A largely helical protein surface offers an antibody little free backbone to pair with, so recognition depends heavily on side chains, which must cover nonpolar patches while accommodating the charged and polar groups between them. The site considered here, on subunit IIA of a gammaproteobacterial PTS lactose/cellobiose transporter, mixes acids, histidines and hydrophobic residues in just this way. All structures and binding outcomes described below come from prediction rather than experiment.

The target sequence is: MDISLEDIVTELVVNGGFAKSKSIMAIQCAKKGLFSDADACIKEANEALLKAHQFQTHLLHEEANGNHVSNVSLVIVHGQDHLMNAITSRDLAIEMIDMYKLIHSK

The starting antibody Fv is: VH: QVQLQESGPGLVKPSQTLSLTCTVSGYYDASVKFYNWIRQHPGKGLEWIGYILSTGSTTYNPSLKSRVTISRDTSKNQFSLKLSSVTAADTAVYYCARLQVAEAYWGQGTLVTVSS VL: DVVMTQSPLSLPVTLGQPASISCRSSQSLLSPLGLILVEWFQQRPGQSPRLLIYGVTEQDSGVPDRFSGSGSGTDFTLKISRVEAEDVGVYYCYQAGKFPPTFGQGTKLEIK

Co-folded model of the target and the binder:
Amino acid sequence: MDISLEDIVTELVVNGGFAKSKSIMAIQCAKKGLFSDADACIKEANEALLKAHQFQTHLLHEEANGNHVSNVSLVIVHGQDHLMNAITSRDLAIEMIDMYKLIHSK
Amino acid sequence: QVQLQESGPGLVKPSQTLSLTCTVSGYYDASVKFYNWIRQHPGKGLEWIGYILSTGSTTYNPSLKSRVTISRDTSKNQFSLKLSSVTAADTAVYYCARLQVAEAYWGQGTLVTVSS
Amino acid sequence: DVVMTQSPLSLPVTLGQPASISCRSSQSLLSPLGLILVEWFQQRPGQSPRLLIYGVTEQDSGVPDRFSGSGSGTDFTLKISRVEAEDVGVYYCYQAGKFPPTFGQGTKLEIK
């Protein structure tokens, strides 16, 4: 029964990790002036974040209906940390892409 | 390619239980999936009934929660809908669907009529 | 429940002309994470719904480029740049960001 929560948290970790990896790849592409590739990586990061958000929304709904996890576990915190880090990485990657566009325009 | 197919009786008497099964076939994927029941009333729009995750967790529309049970049989790649105490208002085309971000697979739909 | 209100409900369009469908949510669908779970479905006559747009703006695989989505917070738009005969059907917006997931009333697109 608790194995289903672990599987949902795994989806947060996997999609968060993928989004972070693609965000870093986007920065690397922008550094080389490959802005079309950088934008494609951000699109992939956004898709993974939307997938993770779908699972987070499910967990929040279970909490609201009294089906909540009675104790916060390290597994849940771990999944949430991955999601938060991936969002920050994507937001920073977007800003860094903009900076590289300015650098390459000179 | 993933395919979904609804099956079950097309006619149900008032006050009885509507029971439908969705058979899922095609590509296997170990990731967690959202298996939904959605209905479409004659001449009206779509209403979400509930879903069951591939993990077994269920979530129902609050408007139907007291009458709805969604379950699955992993050995047969099936998930099922039971809607109790039906009335004419429950007449609709019933769809099963696997709905993920960026991925949507719908069954062909099955009309269920609630009539004496 | 989040109410998704579509406008117009009936949309007659001349072939080759653009079409625009509006969807407004009764609550903001922007999560604290900056993400919006809004999708658009097409239902051709006699068929099951088909995903067109996910995440407000992203085309699903195999969807023609003439379909595009936009929006923010509470206001969402589906555009067809040049309507073709195969586009006849009912279009639904859909949100999964707040429970329960809800659909708009549908917009019937037809060729005049």

Binder residues are marked HC (heavy chain) or LC (light chain), and unmarked residues belong to the target. Numbering runs sequentially along each chain. Every design is built on and compared with the baseline, the best design up to that point.

With HC Thr55→Ser + HC Thr59→Tyr + LC Leu33→Asp, the predicted association with the target seems to hold. HC Tyr59 packs against His58, His61 and Glu62 and hydrogen-bonds to Glu62, whereas the threonine made little contact. However, HC Ser55 loses Asp7, and LC Asp33 gives up Leu83 and Met84 while gaining a backbone hydrogen bond to Arg90. Gains and losses may cancel, and the starting design remains the baseline.

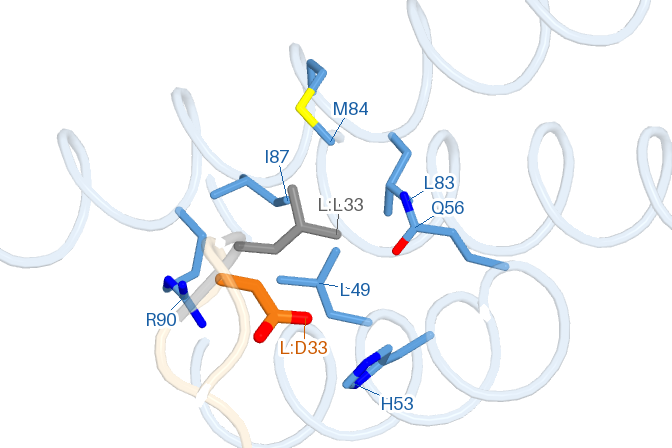
LC Leu33→Asp near Leu83, Met84, Ile87 and Arg90, with the old side chain gray, the new one orange and target residues blue. Only one of the repeated predictions is pictured each time, with dashes for its possible hydrogen bonds; the discussion ignores those that don't recur across predictions.

The HC Phe34→Thr + HC Tyr51→Phe variant is predicted to show weaker binding than the baseline. In CDR-H1, HC Phe34 lies against Gln54, Phe55 and His58, while threonine only grazes Gln54. HC Phe51 still meets His58 but lacks the hydroxyl that bonded to it, and the HC Leu99 backbone bond to Gln54 also disappears. Either swap could be responsible.

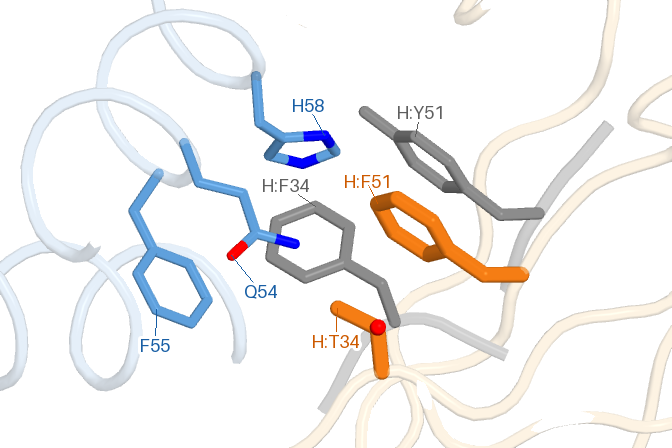
HC Phe34→Thr + HC Tyr51→Phe beside Gln54, Phe55 and His58.

With HC Ser31→His + HC Tyr51→Arg, the binder likely ranks above the baseline in predicted binding. The longer HC His31 packs against Glu11 and hydrogen-bonds to it, where serine scarcely reached. HC Arg51 exchanges ring packing on His58 for hydrogen bonds to both His58 and His61. These polar gains may outweigh some lost light-chain packing on Leu50 and Thr57, and the design becomes the baseline.

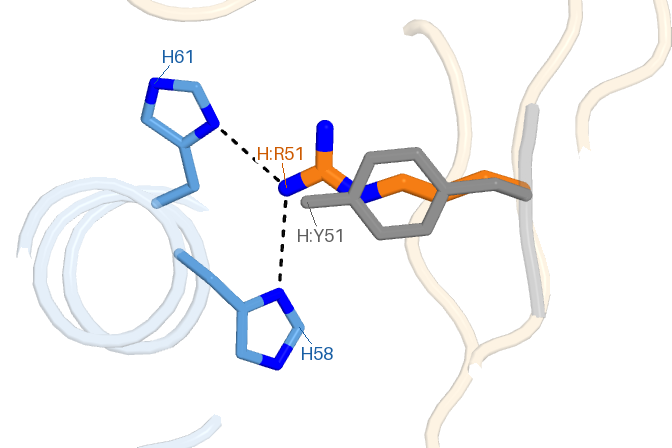
HC Tyr51→Arg beside His58 and His61.

With HC His31→Trp + HC Val32→Leu + LC Ser31→Leu, the predicted association deteriorates sharply. No reliable complex is obtained, so only the old contacts offer guidance. HC His31 and the backbone of HC Val32 both bond to Glu11, and the valine fits against Asp7 and Phe55. Larger side chains may crowd this patch, although the swap at LC Ser31, near His53, could also contribute.

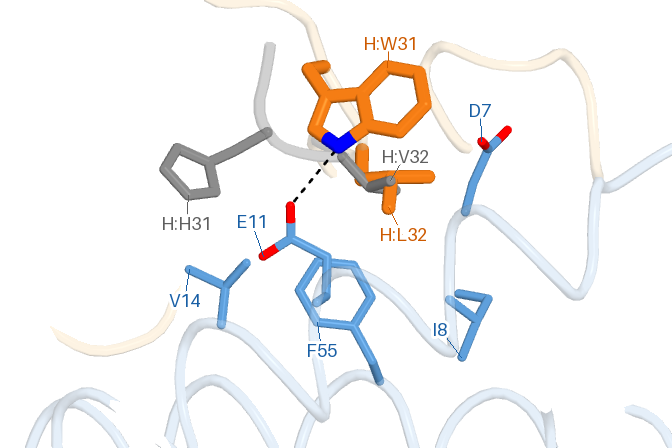
HC His31→Trp + HC Val32→Leu near Asp7, Glu11 and Phe55.

The HC Leu53→His + HC Thr59→Gln + LC Glu58→Ser variant is expected to bind far more weakly than the baseline. The swaps replace a leucine resting on His58, a threonine bonded to Glu62 and a glutamate salt-bridged to Lys43. Because the new placement is uncertain, the contacts cannot show which change matters.

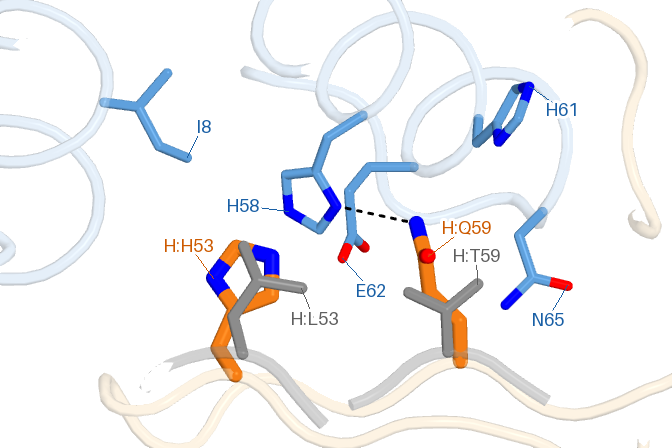
HC Leu53→His + HC Thr59→Gln near Ile8, His58 and Glu62.

With HC Ser57→Arg + HC Gln100→Asn + LC Asp60→Ala, the binder likely outranks the baseline in predicted binding. HC Ser57 offered a hydrogen bond to Glu62, whereas arginine, long and positively charged, forms salt bridges with both Asp2 and Glu62 and bonds to Ser4. Nearby, the HC Thr58 backbone gains a bond to Asn67, while HC Arg51 loses its bond to His58. The other swapped positions make little or no contact, so the arginine is the plausible, though not isolated, cause. All three swaps enter the baseline.

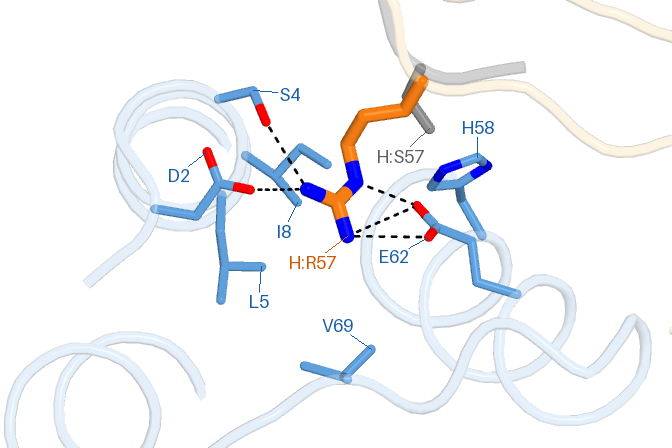
HC Ser57→Arg among Asp2, Ser4 and Glu62.

With HC Arg51→Tyr + HC Thr55→Val + HC Thr59→Val, the predicted association seems to improve. HC Arg51 is only loosely engaged in the baseline, and the restored tyrosine packs against His58 and bonds to His58 and His61. Each valine replaces a hydroxyl with a methyl while keeping threonine's branched shape: HC Val55 adds contact with Asp7, and HC Val59 with His61. CDR-H2 appears to fit more closely, and this design becomes the baseline.

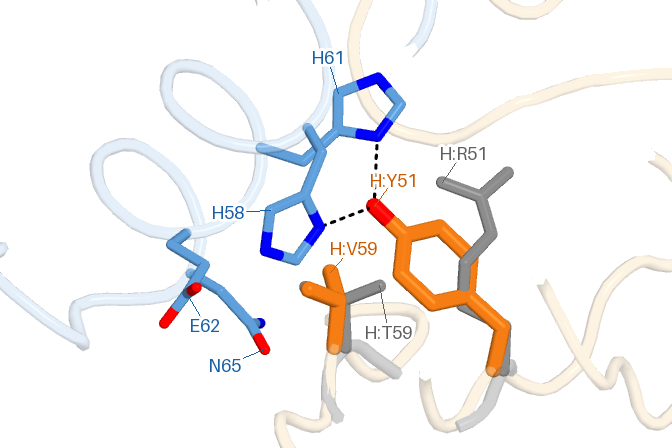
HC Arg51→Tyr + HC Thr59→Val near His58, His61, Glu62 and Asn65.

The HC His31→Gly + LC Ala96→Phe + LC Phe99→Tyr variant is predicted to bind on par with the baseline. Glycine largely abandons Glu11, and His61 loses its bonds to the LC Ala96 backbone and HC Tyr51. In return, LC Phe96 reaches Gln54, and the hydroxyl of LC Tyr99 bonds to Asn65. HC His31 thus appears dispensable in this setting, but the baseline is unchanged.

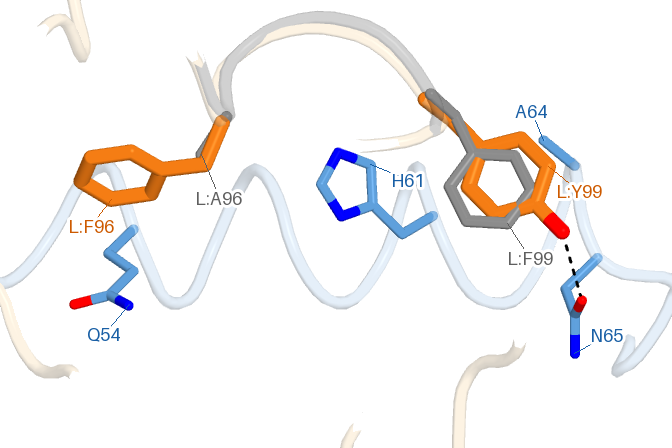
LC Ala96→Phe + LC Phe99→Tyr near Gln54, His61 and Asn65.

With LC Ser31→Pro + LC Glu58→Leu, the binder likely sits alongside the baseline in predicted binding. Proline, like serine, only brushes His53. LC Glu58 has by now lost its salt bridge to Lys43, so leucine sacrifices little and can pack against that lysine instead. Both positions seem peripheral, and neither swap is kept.

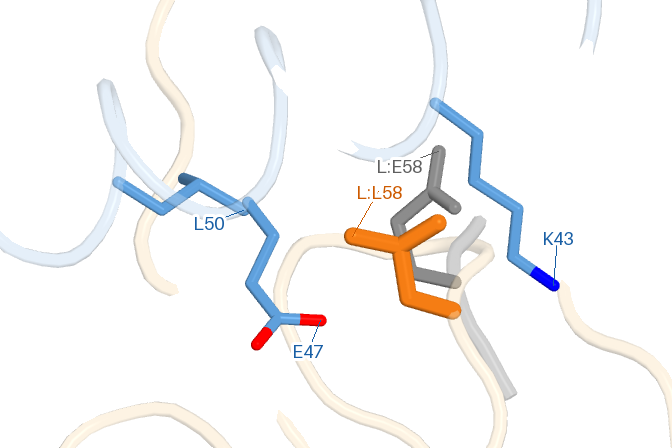
LC Glu58→Leu near Lys43, Glu47 and Leu50.

With HC Asp29→Gly + LC Ala96→Phe + LC Phe99→Tyr, the modelled association seems to hold. HC position 29 has no lasting contact either way. The CDR-L3 pair again trades a backbone bond to His61 for packing on Gln54 and a bond to Asn65. Since no gain appears even with HC His31 present, the trade looks roughly even, and the baseline stands.

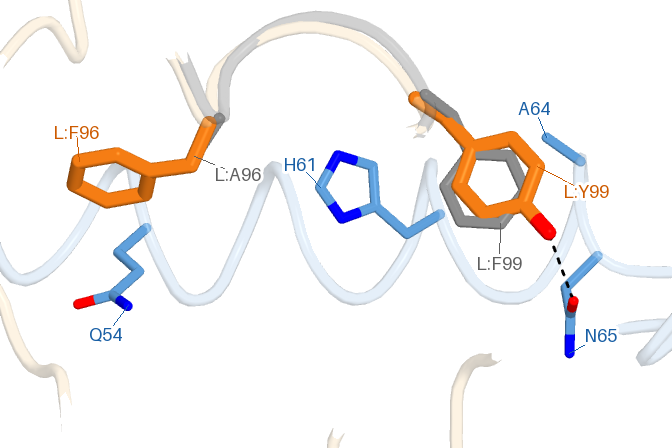
LC Ala96→Phe + LC Phe99→Tyr beside Gln54, His61, Ala64 and Asn65.

The HC Arg57→Glu + LC Leu35→Gln + LC Glu58→Asp variant is expected to bind much more weakly than the baseline. It yields no dependable arrangement on the target. Glutamate would put negative charge where arginine bridges Asp2 and Glu62, making repulsion a reasonable explanation, although replacing LC Leu35, which rests on His53, may add to the cost.

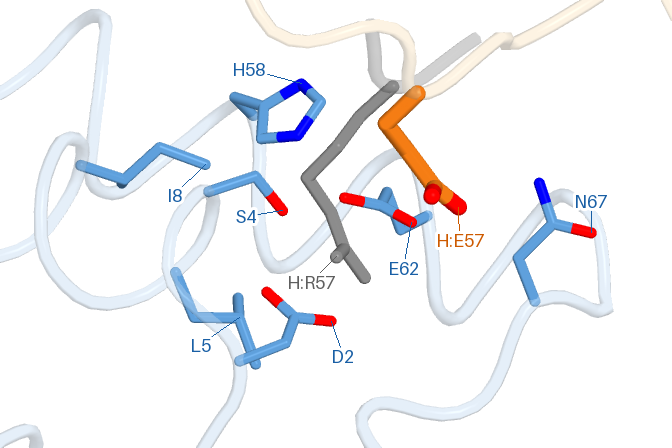
HC Arg57→Glu near Asp2, Ser4 and Glu62, with the variant overlaid on the earlier design's pose.

With HC Leu53→Ile + LC Leu33→Glu + LC Leu35→Ile, the binder likely falls below the baseline in predicted binding. Both isoleucines preserve their predecessors' contacts, and LC Ile35 adds Leu49. LC Glu33 bonds to Gln56 but loses Leu83, leaving a charge against the nonpolar Met84 and Ile87. That may be unfavorable, yet aspartate here was tolerated alongside other swaps, so the contacts do not fully explain the decline.

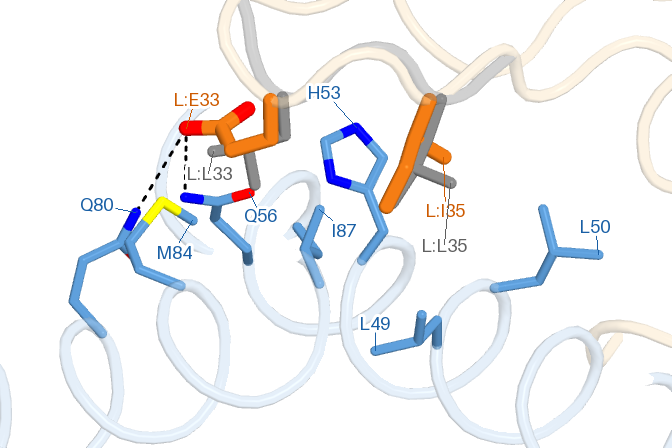
LC Leu33→Glu + LC Leu35→Ile near Leu49, His53, Gln56, Met84 and Ile87.

With HC Val32→Tyr + LC Leu37→Met + LC Gly55→Lys, the computed association deteriorates markedly. HC Tyr32 still touches Glu11 and Phe55 but loses Asp7 and the backbone bond to Glu11, and neighboring HC His31 lets go of Glu11 too. This suggests that the bulky ring displaces CDR-H1. LC Met37 also loses Thr57, while LC Lys55 adds no real contact.

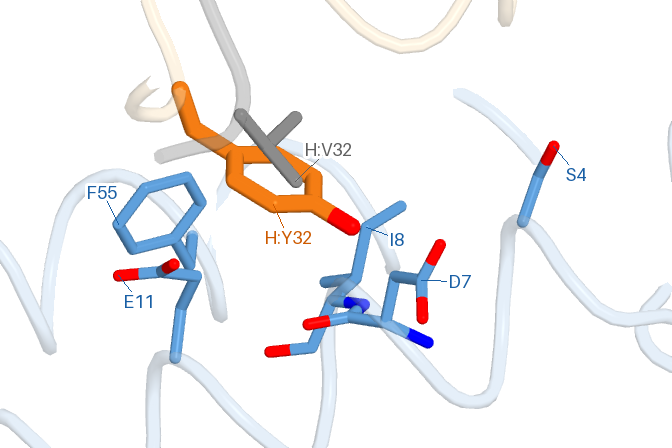
HC Val32→Tyr beside Asp7, Glu11 and Phe55.

The HC Phe34→Asp + HC Leu53→Phe + HC Thr58→Ile variant is expected to show far weaker binding than the baseline. Its position on the target cannot be established with confidence. Aspartate would replace the ring covering Gln54, Phe55 and His58 with a small charged group that is costly to bury. Added bulk at HC position 53, or disturbance of the HC Thr58 backbone bond to Asn67, may compound this.

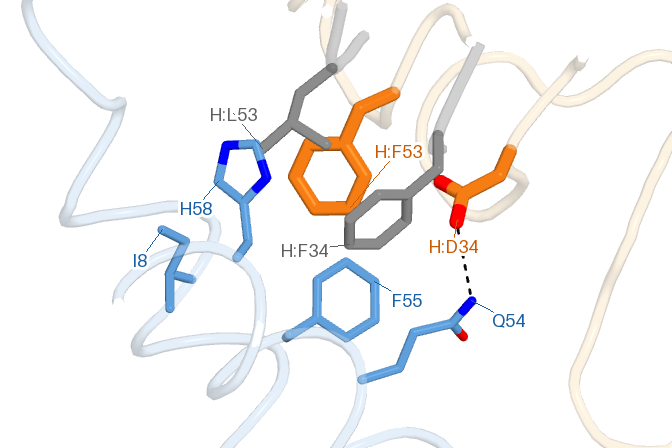
HC Phe34→Asp + HC Leu53→Phe near Ile8, Gln54, Phe55 and His58.

With HC Phe34→Gln + HC Leu53→Phe + LC Tyr54→Asn, the binder likely ranks far below the baseline in predicted binding. HC Gln34 only skims Gln54 and His58, and LC Asn54 forfeits the framework tyrosine's bond to Glu47 and most of its contact with Leu50. HC Phe53 does reach Phe55, but apparently cannot make up for the missing rings. HC His31 also shifts from Glu11 to Asp7.

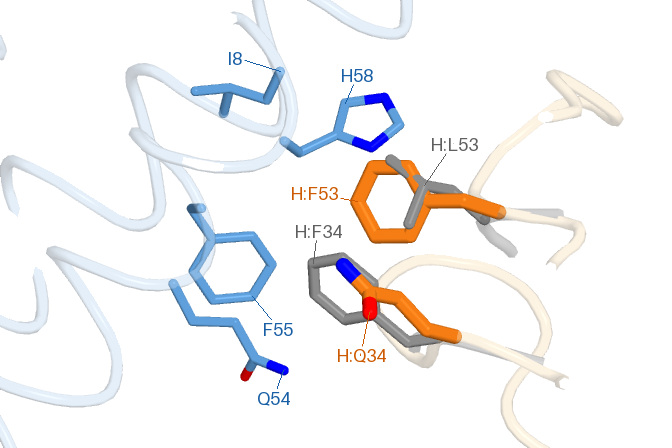
HC Phe34→Gln + HC Leu53→Phe beside Ile8, Gln54, Phe55 and His58.

With HC Val32→Lys + HC Leu53→Ser + HC Arg57→Met, the predicted association weakens greatly. HC Lys32 forms a salt bridge with Glu11 but loses Asp7, Phe55 and the backbone bond. HC Ser53 no longer reaches Ile8, and uncharged HC Met57 retains only packing on Glu62. The new ion pair seems poor compensation for the fit and charge pairing surrendered.

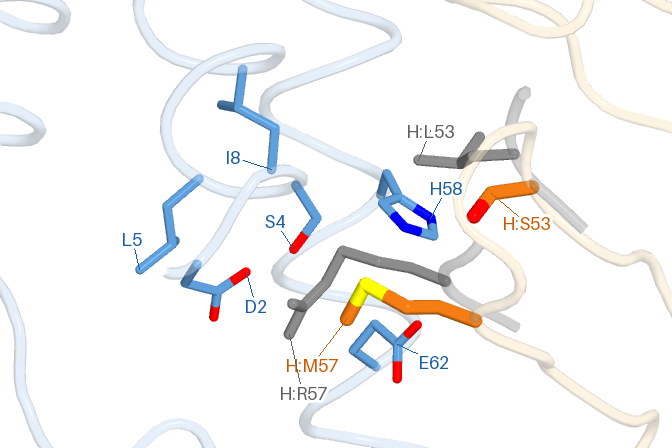
HC Leu53→Ser + HC Arg57→Met near Asp2, Ile8, His58 and Glu62.

The HC Val32→Ile + HC Arg57→Tyr + HC Ala102→Tyr variant is predicted to bind far more weakly than the baseline. HC Ile32 and HC Tyr102 keep the contacts of the residues they replace. HC Tyr57 lies against Ile3, Leu5, Asp7 and Ile8 and bonds to Asp7, but the salt bridges to Asp2 and Glu62 vanish, as does the HC Thr58 bond to Asn67. Extra packing apparently does not substitute for the charge.

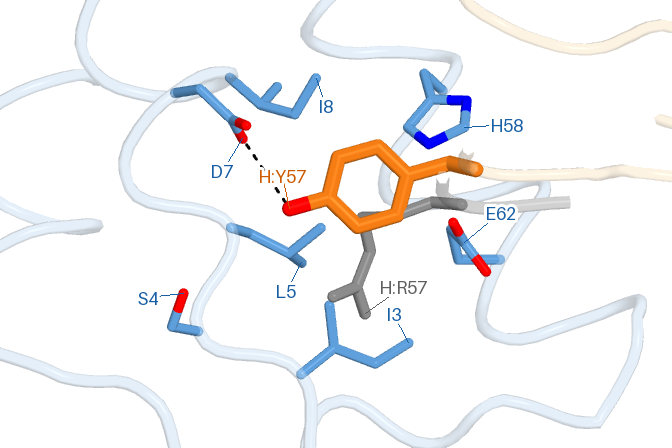
HC Arg57→Tyr among Ile3, Leu5, Asp7, Ile8 and Glu62.

With HC Val101→Ala + LC Leu37→Gly + LC Gly55→Ala, the binder likely ranks below the baseline in predicted binding. In CDR-H3, HC Ala101 keeps Leu50 and the backbone bond to Gln54 but no longer packs against Lys51 or Gln54. LC Gly37 leaves His53 and Thr57, and LC Ala55 hardly reaches Leu50. Thinner coverage of this helix probably accounts for the decline.

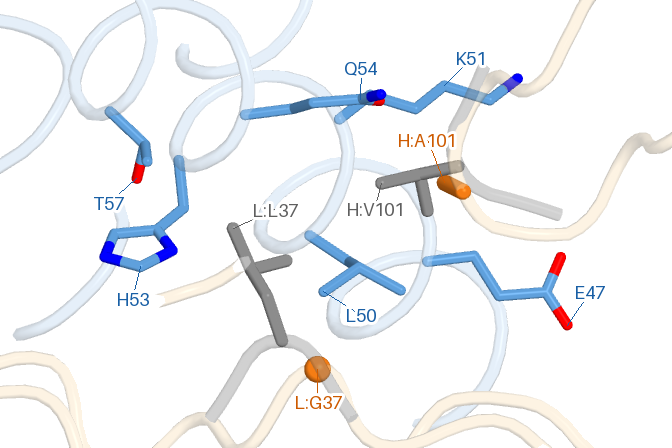
HC Val101→Ala + LC Leu37→Gly near Leu50, Lys51, His53, Gln54 and Thr57.

The best design overall carries HC Ser31→His + HC Thr55→Val + HC Ser57→Arg + HC Thr59→Val + HC Gln100→Asn + LC Asp60→Ala, with HC Tyr51 back in place. It is predicted, with a confidently modelled interface, to bind far better than the starting Fv.

Its sequence is: VH: QVQLQESGPGLVKPSQTLSLTCTVSGYYDAHVKFYNWIRQHPGKGLEWIGYILSVGRTVYNPSLKSRVTISRDTSKNQFSLKLSSVTAADTAVYYCARLNVAEAYWGQGTLVTVSS VL: DVVMTQSPLSLPVTLGQPASISCRSSQSLLSPLGLILVEWFQQRPGQSPRLLIYGVTEQASGVPDRFSGSGSGTDFTLKISRVEAEDVGVYYCYQAGKFPPTFGQGTKLEIK

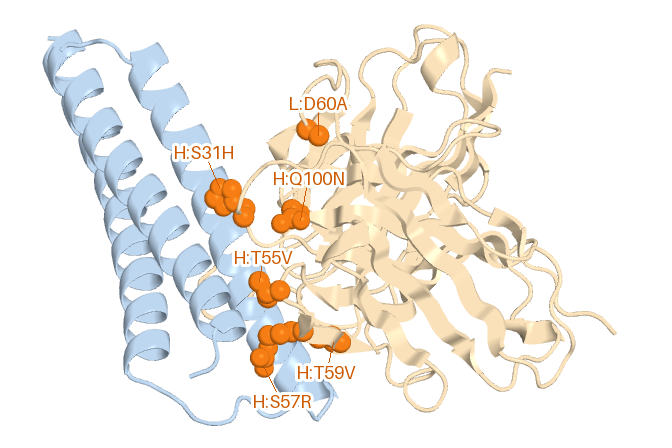
The final complex, with the target pale blue, the binder pale orange and side chains that differ from the start as orange spheres.

Because the swaps come in groups, individual preferences remain inferences. The predictions favor a long cation at HC Arg57, between Asp2 and Glu62, and aromatic rings at HC Phe34, over Gln54, Phe55 and His58, and at HC Tyr51, whose hydroxyl bonds to His58 and His61. They favor compact HC Val32 beside Glu11 and Phe55, HC Leu53 against Ile8, and valines at HC positions 55 and 59. HC Val101, LC Leu37 and LC Tyr54 appear worth keeping along the helix from Glu47 to Thr57, as does LC Leu33 against Leu83, Met84 and Ile87. There is more latitude at HC position 31 and LC positions 58, 96 and 99. The changes to avoid, on these predictions, are removing or reversing the charge at HC position 57, making HC position 34 small or polar, enlarging HC position 32, and trimming the side chains that cover the target's helices.